# Substitutions in a helical minibinder against a Sordariomycetes feruloyl esterase

The binder covered a surface made mostly of loops on a feruloyl esterase from Sordariomycetes, where exposed backbone, prolines and glycines lay among charged side chains. The starting design was a 63-residue minibinder with two helices. All structures and outcomes here were computed, with each effect judged from a predicted interface and none measured.

Target sequence: MQLLQAIALLAAATTAAAASCPCTAKTPPFTPGELSADQFTPTTNRRYRVHLPKSYQQSTKTPVIFSYHGAGGTIEKQVKLDGFTDLFRNDRYIVVYLQAATPNGTDKAQWQVAPEARDIDDLGFTSDVLQILGDKVCLDKRRVYAAGKSQGGGFVGQKLACDKGLSKKFAAFAPVSGAYYILDQTKKTCEPTADVPIPCDTERTDTPILAFHGGADPTIPYRGIYRSGTRSCLPDIRHWVREWAFRDGLKGTQDNSTIQGSQNGVKSAWKDERVTLFYDGDNIPHDWPSLVENSDNAGGPTAAFNASDIILPWFERWSLP

Starting binder: SERDERIKDILWVLRVELVDAKNEIQAALFEAGASLETKRKVYRALEAIIEEIIREADRRLRK

Co-folded model of the target and the binder:
């Protein structure tokens, strides 16, 4: 074998290895501290945007949060709502914002968890973005997280966390005011919503879940509801969270504490907060909980806490083996 | 009755649409930098309408 052929074989082998580890690249693919321009998946043309933390270094394995907006929302609205890209809150996580598709015959962006979007492959979209980021940025693949609002929270908690394959690639999940649709239900199979079977294909027994929900949520009722028009069930939120505690083998470990300054808000935690539910309060509706005004709560009551300031430290506690 | 069930369905659809509109209006007023007074007045007005629709739907079901 000639020296040039040996060099070509070595170059091909090192190129294959380098393609799976971009941490040796000299410059980051995006400007740290700035939300990237629109990015698109190659074959499916799905939109996402990337924020590298201000202190990001291409040579340093960095954790990532996938953030999913609510139904009818946008990447740009979610960036402002969750505040995960604000430097005073985050100088350690990459944040990726994904845009939901608009199902045929509708005018509203929706995620795969919803009845109207059930045929849209958002699990595949998530997998594609994770792969693309793994090729472009220096990811800590043990510290990949997901958060979302409303239907985006439902996608995070009921689809992504329950997917057999993808759930193993995420360390923890934080749905906020989540819409955990269970499809193909009747009134009899959905009610009582505190007892409805919740399908989940996860093989994990250690899944960290952090959920938030307002007692006055008129969009996604805390006690659940059957939706006859779409033959879908929204379970009781406590039931949904308790089923996660059961899957994690944490039955009987629940500890409740009062949320200071709330109207009857309760934090329910199982074990060392591996599964946690914030009941935001009797007066809190369909909001991303915040002590200050945001786009969700404008003109209405504020929460007794900032959900984003709970989520980020909570994510840091969890990593894949 | 069938008539009462149709009216209930209409009020339920209206409730869902009004709640969605309220969420969108709250976000829009926030993004536009509306005064706190305007945001509070609009919030209270939308809440009152939604509560009245819910009460009417509940009243017809009980009758």
């Amino acid at each position: 074998m000639q020296l040039l052929q040996a060099i070509a074989l070595l170059a091909a082998a090192t190129t294959a290895a380098a393609a799976s580890c971009p941490c040796t690249a000299k410059t980051p693919p995006f400007t740290p501290g700035e939300l990237s321009a629109d990015q698109f998946t190659p074959t499916t043309n799905r939109r996402y945007r990337v924020h590298l933390p201000k202190s990001y270094q291409q040579s340093t394995k960095t954790p990532v949060i996938f953030s999913y907006h609510g139904a009818g929302g946008t990447i740009e609205k979610q960036v402002k709502l969750d505040g995960f890209t604000d430097l005073f809150r985050n100088d350690r996580y990459i944040v990726v914002y994904l845009q939901a598709a608009t199902p045929n015959g509708t005018d509203k962006a929706q995620w795969q968890v919803a009845p109207e979007a059930r045929d849209i492959d958002d699990l595949g979209f998530t997998s594609d973005v994770l792969q693309i980021l793994g090729d472009k940025v220096c990811l800590d693949k043990r510290r990949v997280y997901a958060a979302g609002k409303s239907q985006g929270g439902g996608f995070v908690g009921q689809k992504l966390a329950c997917d057999k394959g993808l759930s193993k690639k995420f360390a923890a999940f934080a749905p906020v005011s989540g819409a955990y649709y269970i499809l193909d239900q009747t009134k009899k199979t959905c009610e009582p919503t505190a007892d409805v079977p919740i399908p989940c294909d996860t093989e994990r027994t250690d899944t960290p879940i952090l959920a938030f929900h307002g007692g006055a949520d008129p969009t996604i009722p805390y006690r659940g509801i059957y939706r006859s028009g779409t033959r879908s069930c929204l379970p009781d939120i406590r039931h949904w969270v308790r089923e996660w505690a059961f899957r994690d083998g944490l039955k009987g470990t629940q500890d409740n504490s009062t949320i200071q300054g709330s109207q009857n808000g309760v934090k329910s935690a199982w074990k060392d907060e591996r599964v946690t539910l914030f009941y935001d309060g009797d007066n809190i509706p369909h909001d991303w909980p915040s002590l200050v005004e945001n786009s969700d709560n404008a003109g209405g009551p504020t929460a007794a806490f900032n959900a984003s300031d709970i989520i980020l430290p909570w994510f840091e506690r969890w990593s894949l083996p | 009755s069938e008539r009462d069930e149709r009216i209930k369905d209409i009020l339920w659809v209206l409730r869902v649409e009004l709640v969605d509109a309220k969420n969108e209006i709250q976000a829009a007023l926030f993004e536009a930098g509306a005064s706190l007074e305007t945001k509070r007045k609009v919030y209270r007005a939308l809440e009152a309408i939604i509560e009245e629709i819910i009460r009417e739907a509940d009243r017809r079901l009980r009758k």

Initially, the binder's first helix ran from Trp12, against target Ile225, past target Pro218 and Thr219, to Gln26 and Phe30 on the target's 293–301 loop. The second helix met that loop through Lys39, Arg40 and Tyr43. Substitutions always refer to the binder, and the parent is the best design at that point.

## Q26E/F30Q/R40Y

Relative to the parent, Q26E/F30Q/R40Y was predicted to be very detrimental to binding. Binder Gln26 had hydrogen-bonded to the backbone of target Asp296 and Ala298, with Phe30 and Arg40 resting on the same loop. No reliable pose emerged, though an added acid near Asp296 and lost aromatic packing were plausible causes.

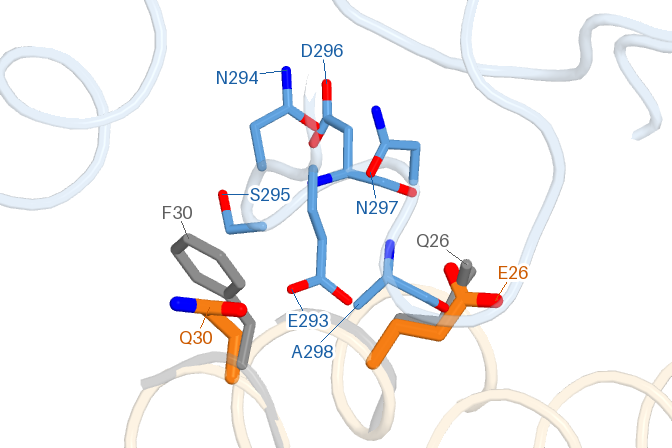
F30Q and Q26E laid onto the parent's pose near target Glu293 to Ala298, with old side chains gray, new ones orange and target residues blue. The close-ups each come from a single predicted structure, whose polar contacts are dashed; the text counts only contacts that most of the models share.

## R15K/Q26R

In this binder, R15K/Q26R sharply reduced modelled binding. Both original residues had hydrogen-bonded to target backbone, Arg15 at Pro218 and Gln26 at Asp296 and Ala298. Such bonds depend on reach and geometry, which the replacements may have missed, but the variant's placement was too uncertain to tell.

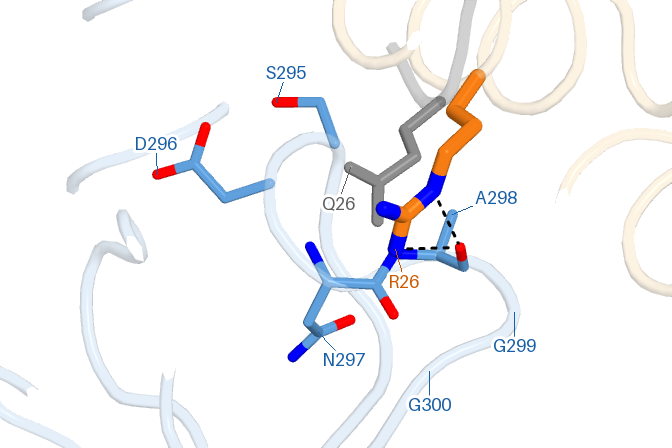
Q26R beside target Ser295 to Gly300.

## F30L/E31N

In silico, the F30L/E31N variant's affinity declined from the parent's. The binder adopted a different pose: Leu30 lay against target Phe278 and Ile310, away from the loop Phe30 had covered. Asn31 hydrogen-bonded to target Lys267, whereas Glu31 had paired with Lys80. Losing that charge may have loosened the original placement.

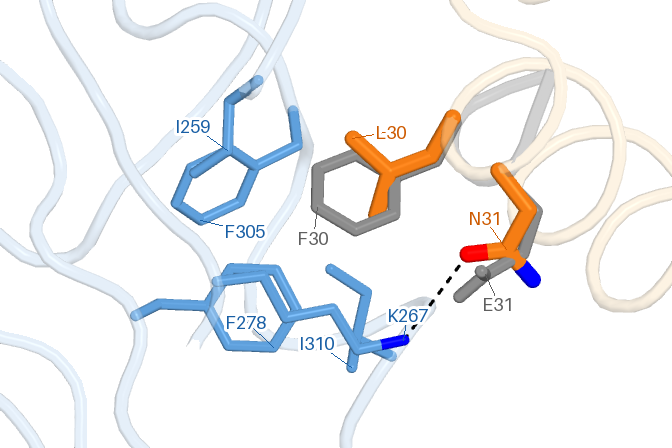
F30L and E31N near target Lys267, Phe278 and Ile310, with the old binder laid onto the new pose.

## D9E/D20E/Q26N

D9E/D20E/Q26N seemed to help predicted binding, and the design became the parent. Binder Asp9 had lacked a steady partner, but the longer Glu9 hydrogen-bonded to target Ser228 and Gly229. Glu20 preserved the salt bridge to target Lys108, while the shorter Asn26 kept the backbone bond to Ala298 and gave up Asp296.

The pose shifted, bringing binder Glu5 to target Lys187 and Trp12 to Arg227, while Val19 and Asn23 left target Thr219. Better anchoring of the helix's start may explain the gain, although no substitution was isolated.

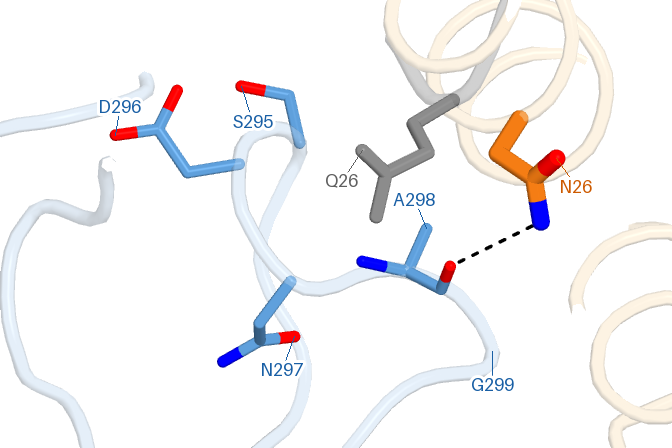
Q26N beside target Ser295 to Gly299.

## W12Y/E31D/L61A

W12Y/E31D/L61A was likely very harmful to binding, by the prediction. Binder Tyr12 retained target Ile225 but lost Arg227, and Asp31 no longer reached Lys80. Position 61 made no steady contact either way. Binder Glu5 also left target Lys187, suggesting a weaker hold at both ends of the first helix.

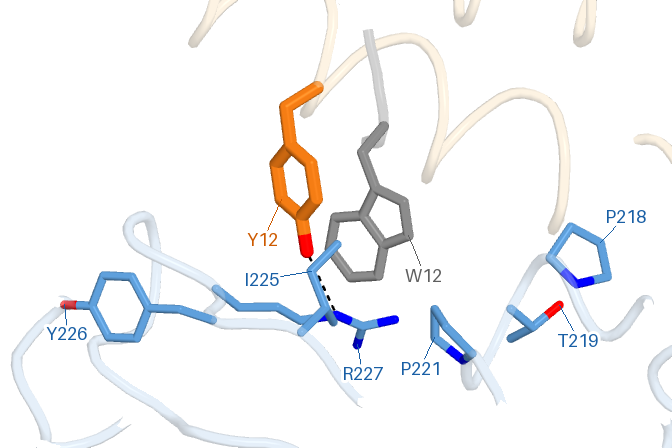
W12Y near target Thr219, Ile225 and Arg227.

## F30L/E31D/L61A

F30L/E31D/L61A boosted computed binding, and all three substitutions were carried forward. Binder Leu30 covered the same target residues as Phe30 had (Glu293, Asn294, Ser295 and Ala298), Asp31 kept the Lys80 salt bridge, and Ala61 stayed clear. Binder Trp12 and Arg15 gained bonds to the backbone of target Thr219 and Pro218, as did Glu5's backbone to Ser228, though Asn26 lost its bond to Ala298.

Because E31D/L61A also appeared in the preceding design, that loss probably involved W12Y, the retained Phe30, or both.

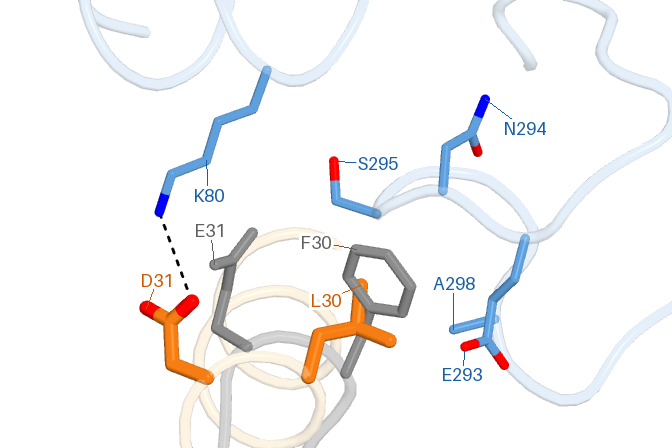
F30L and E31D near target Lys80, Glu293, Asn294, Ser295 and Ala298.

## E20Q/I53V/I54V

The E20Q/I53V/I54V variant's predicted affinity fell below the parent's. Binder Gln20 traded the salt bridge with target Lys108 for hydrogen bonds to that lysine and the Gly72 backbone. Val54 still touched target Pro218, and position 53 remained outside the interface. Binder Glu5 lost target Lys187, so weaker charge pairing may have contributed, as may the smaller valines.

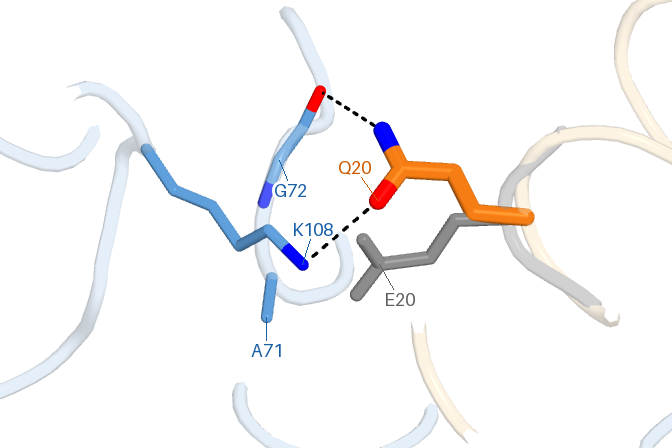
E20Q near target Ala71, Gly72 and Lys108.

## A27D/L46F

A27D/L46F appeared to help binding in the model, making this design the new parent. Binder Ala27 had grazed target Ser295, and Asp27 also lightly brushed Lys77 and Lys80. Neither Leu46 nor Phe46 made steady target contact. The contacts did not explain the gain; attraction to the lysines or better packing within the binder were possibilities.

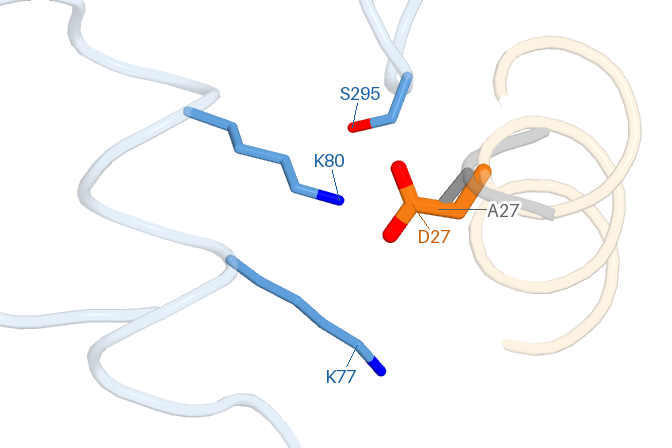
A27D near target Lys77, Lys80 and Ser295.

## W12Y/E20I/A61E

W12Y/E20I/A61E was predicted to be roughly neutral for binding, so the parent stayed. This time binder Tyr12 reproduced tryptophan's packing on target Ile225 and Arg227 and its bond to the Thr219 backbone. Ile20 lay against target Lys108 without the salt bridge, while Glu61 gained one with Lys187, albeit near the like-charged Glu191. Gains and losses may have cancelled.

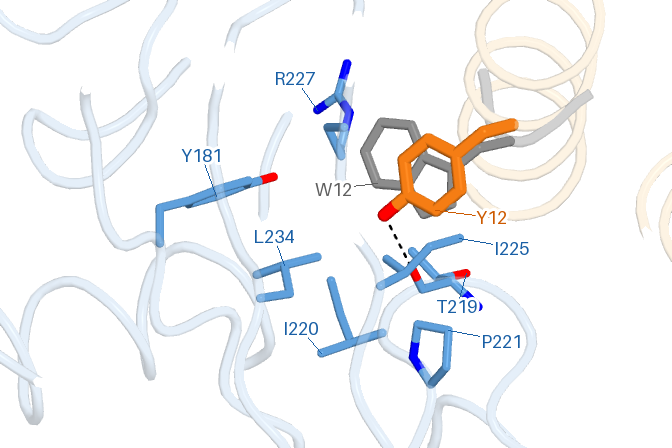
W12Y near target Thr219, Ile225, Arg227 and Leu234.

## E9Q/W12M

Here E9Q/W12M greatly reduced expected binding. Binder Glu9 had by now formed a salt bridge with target Arg227; neutral Gln9 lost it, despite bonding to Ser228 and Gly229. Met12 kept only target Ile225, losing Arg227 and Thr219. Charge and an aromatic ring apparently suited this patch, but their shares could not be separated.

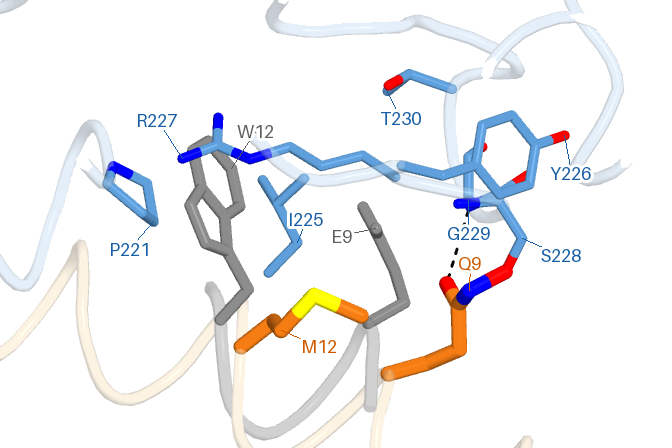
E9Q and W12M near target Ile225 to Thr230.

## V16Y/E20D/E24A

Computed affinity for V16Y/E20D/E24A dropped relative to the parent. Binder Tyr16 still met target Thr219, and Asp20 still paired with Lys108. Ala24 gave up the salt bridge to target Lys77, which binder Asp27 took over. Binder Ile54 left target Pro218, perhaps because the bulky tyrosine changed how the helices sat.

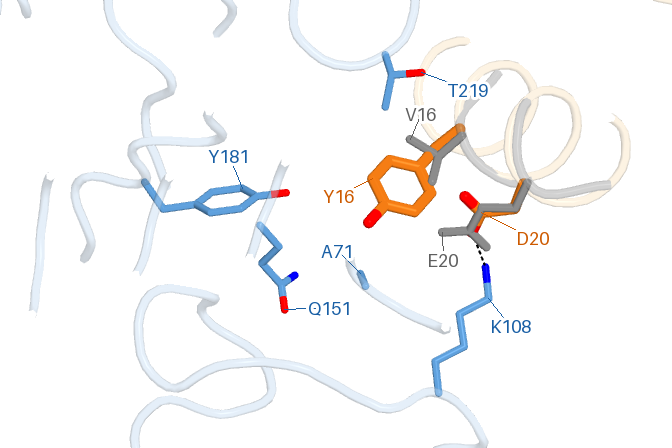
V16Y and E20D near target Lys108, Tyr181 and Thr219.

## E9D/W12Q/V16L

E9D/W12Q/V16L seemed to hurt modelled binding badly. The shorter binder Asp9 bonded to target Ser228 but missed Arg227, and Gln12 only skimmed the surface tryptophan had covered. Leu16 added packing on target Arg227, while binder Arg15 came close to that like charge. The result again suggested that Glu9's reach and the ring at position 12 were useful.

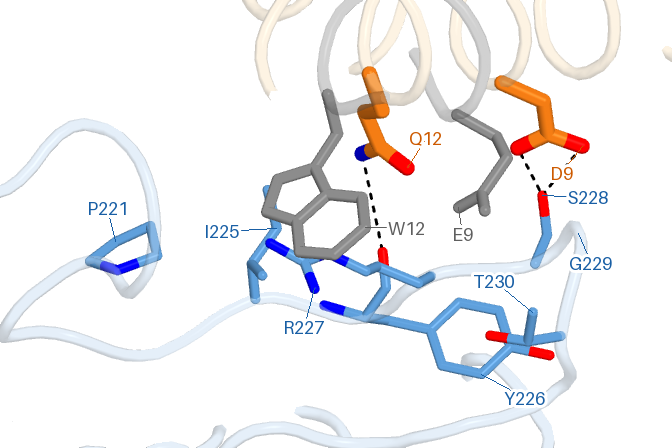
W12Q and E9D near target Ile225 to Thr230.

## E5W/V16Y/D27T

Against the parent, E5W/V16Y/D27T was predicted to be strongly unfavorable for binding. It removed binder Glu5's pairing with target Lys187 and the acid near Lys77 and Lys80, and enlarged the residue facing Thr219. Without a dependable pose, the cause remained open.

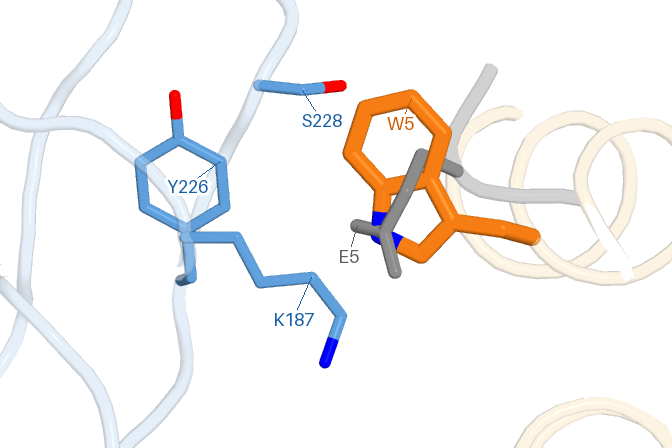
E5W near target Lys187, Tyr226 and Ser228.

## K22W/N23M/L30F

K22W/N23M/L30F cut computed binding severely, and the binder could not be placed with confidence. In the parent, binder Lys22 and Asn23 both hydrogen-bonded to target Asp296, the lysine through the target's backbone. Hydrophobic replacements probably suited that polar spot poorly. Phe30 had been accommodated in earlier designs, making it a less likely sole cause.

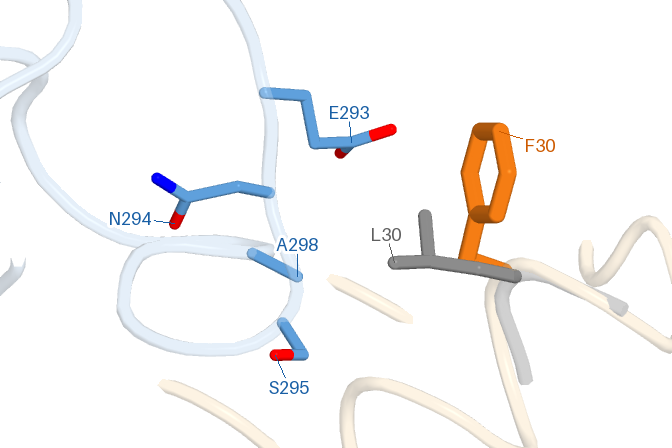
L30F laid onto the parent's pose near target Glu293, Asn294, Ser295 and Ala298.

## N23D/D31L/Y43F

In silico, affinity for N23D/D31L/Y43F fell far below the parent's, with no trustworthy pose. Binder Asp23 would have faced target Asp296, probably turning a hydrogen bond into repulsion. Leu31 removed an acid that now only grazed target Lys80, and Phe43 removed the hydroxyl from the ring covering Gly299 to Pro301.

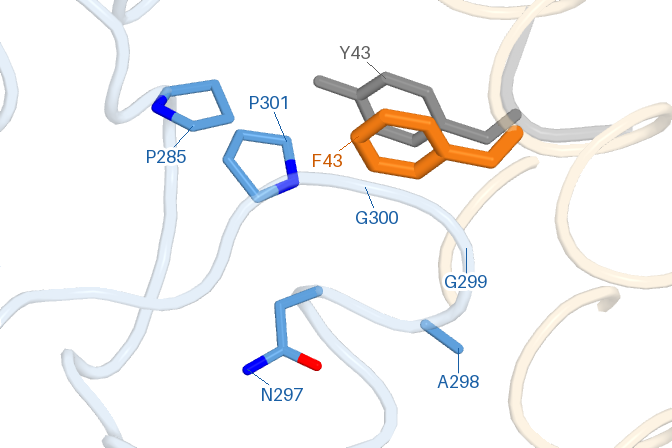
Y43F laid onto the parent's pose near target Pro285 and Asn297 to Pro301.

## E9M/E24D

E9M/E24D appeared to hurt predicted binding. Binder Met9 still leaned on target Arg227 but lost the salt bridge and the bond to Ser228. Asp24 preserved the pairing with target Lys77, so the lost polar contacts at position 9 were the likelier cause.

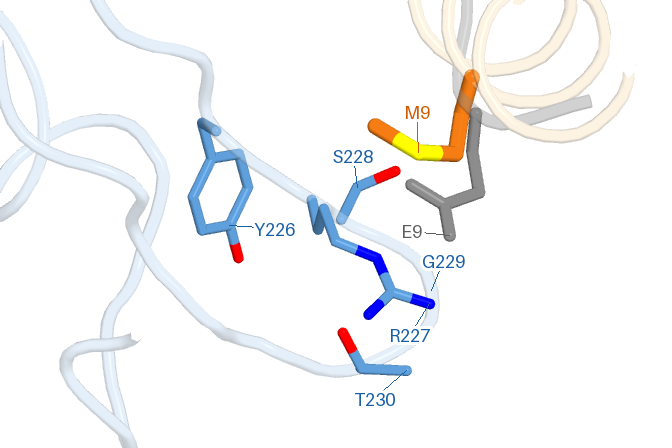
E9M near target Tyr226 to Thr230.

## E9K/Y43F/I50L

E9K/Y43F/I50L was expected to be highly detrimental to binding, and its position on the target was unresolved. Binder Lys9 would have placed a positive charge beside target Arg227, a plausible source of repulsion. Changes to Tyr43 and to Ile50, which had rested on target Pro218, could also have contributed.

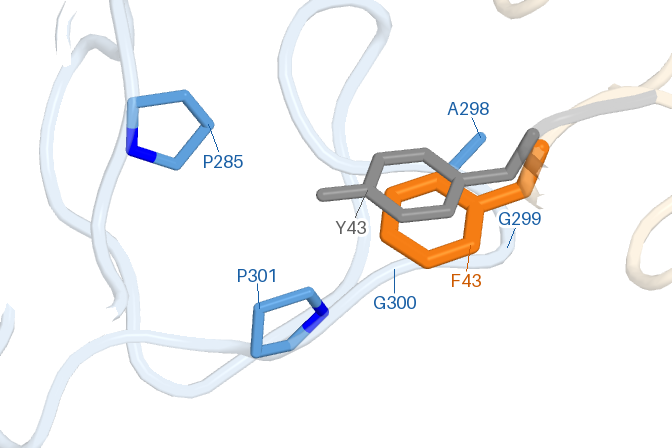
Y43F laid onto the parent's pose near target Pro285 and Ala298 to Pro301.

## The final design

The best design was the one produced by A27D/L46F, carrying D9E/D20E/Q26N/A27D/F30L/E31D/L46F/L61A overall. Its predicted binding was far better than the starting design's, and its modelled interface was confident.

Final binder: SERDERIKEILWVLRVELVEAKNEINDALLDAGASLETKRKVYRAFEAIIEEIIREADRRARK

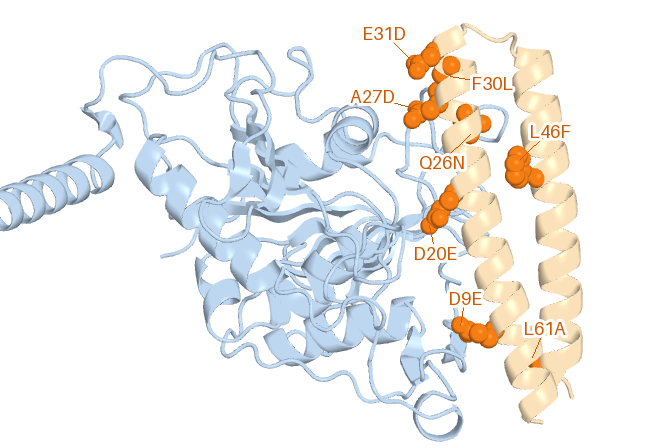
The final complex, with the target pale blue, the binder pale orange and side chains that differ from the start as orange spheres.

## What the target wants from a binder

The predictions favored acids along the binder's first helix facing basic target residues: Glu5 at Lys187, Glu9 at Arg227, Glu20 at Lys108 and Glu24 at Lys77. Every design that replaced Glu9 fared worse, although the Lys108 salt bridge was dispensable in one combination. Binder position 12 favored an aromatic ring over target Ile225 and Arg227, with tryptophan more consistent than tyrosine.

At the target's 293–301 loop, the favored binder offered hydrogen bonds from Lys22, Asn23 and Asn26, a salt bridge from Lys39, and packing from Leu30 and Tyr43. Binder Arg15, Val16, Ile50 and Ile54 held target Pro218 and Thr219.

The predictions argued against acidic or hydrophobic side chains facing target Asp296, a positive charge at binder position 9, nonaromatic residues at 12, and tyrosine at 16. Since substitutions always came in groups, each of these preferences remained an inference.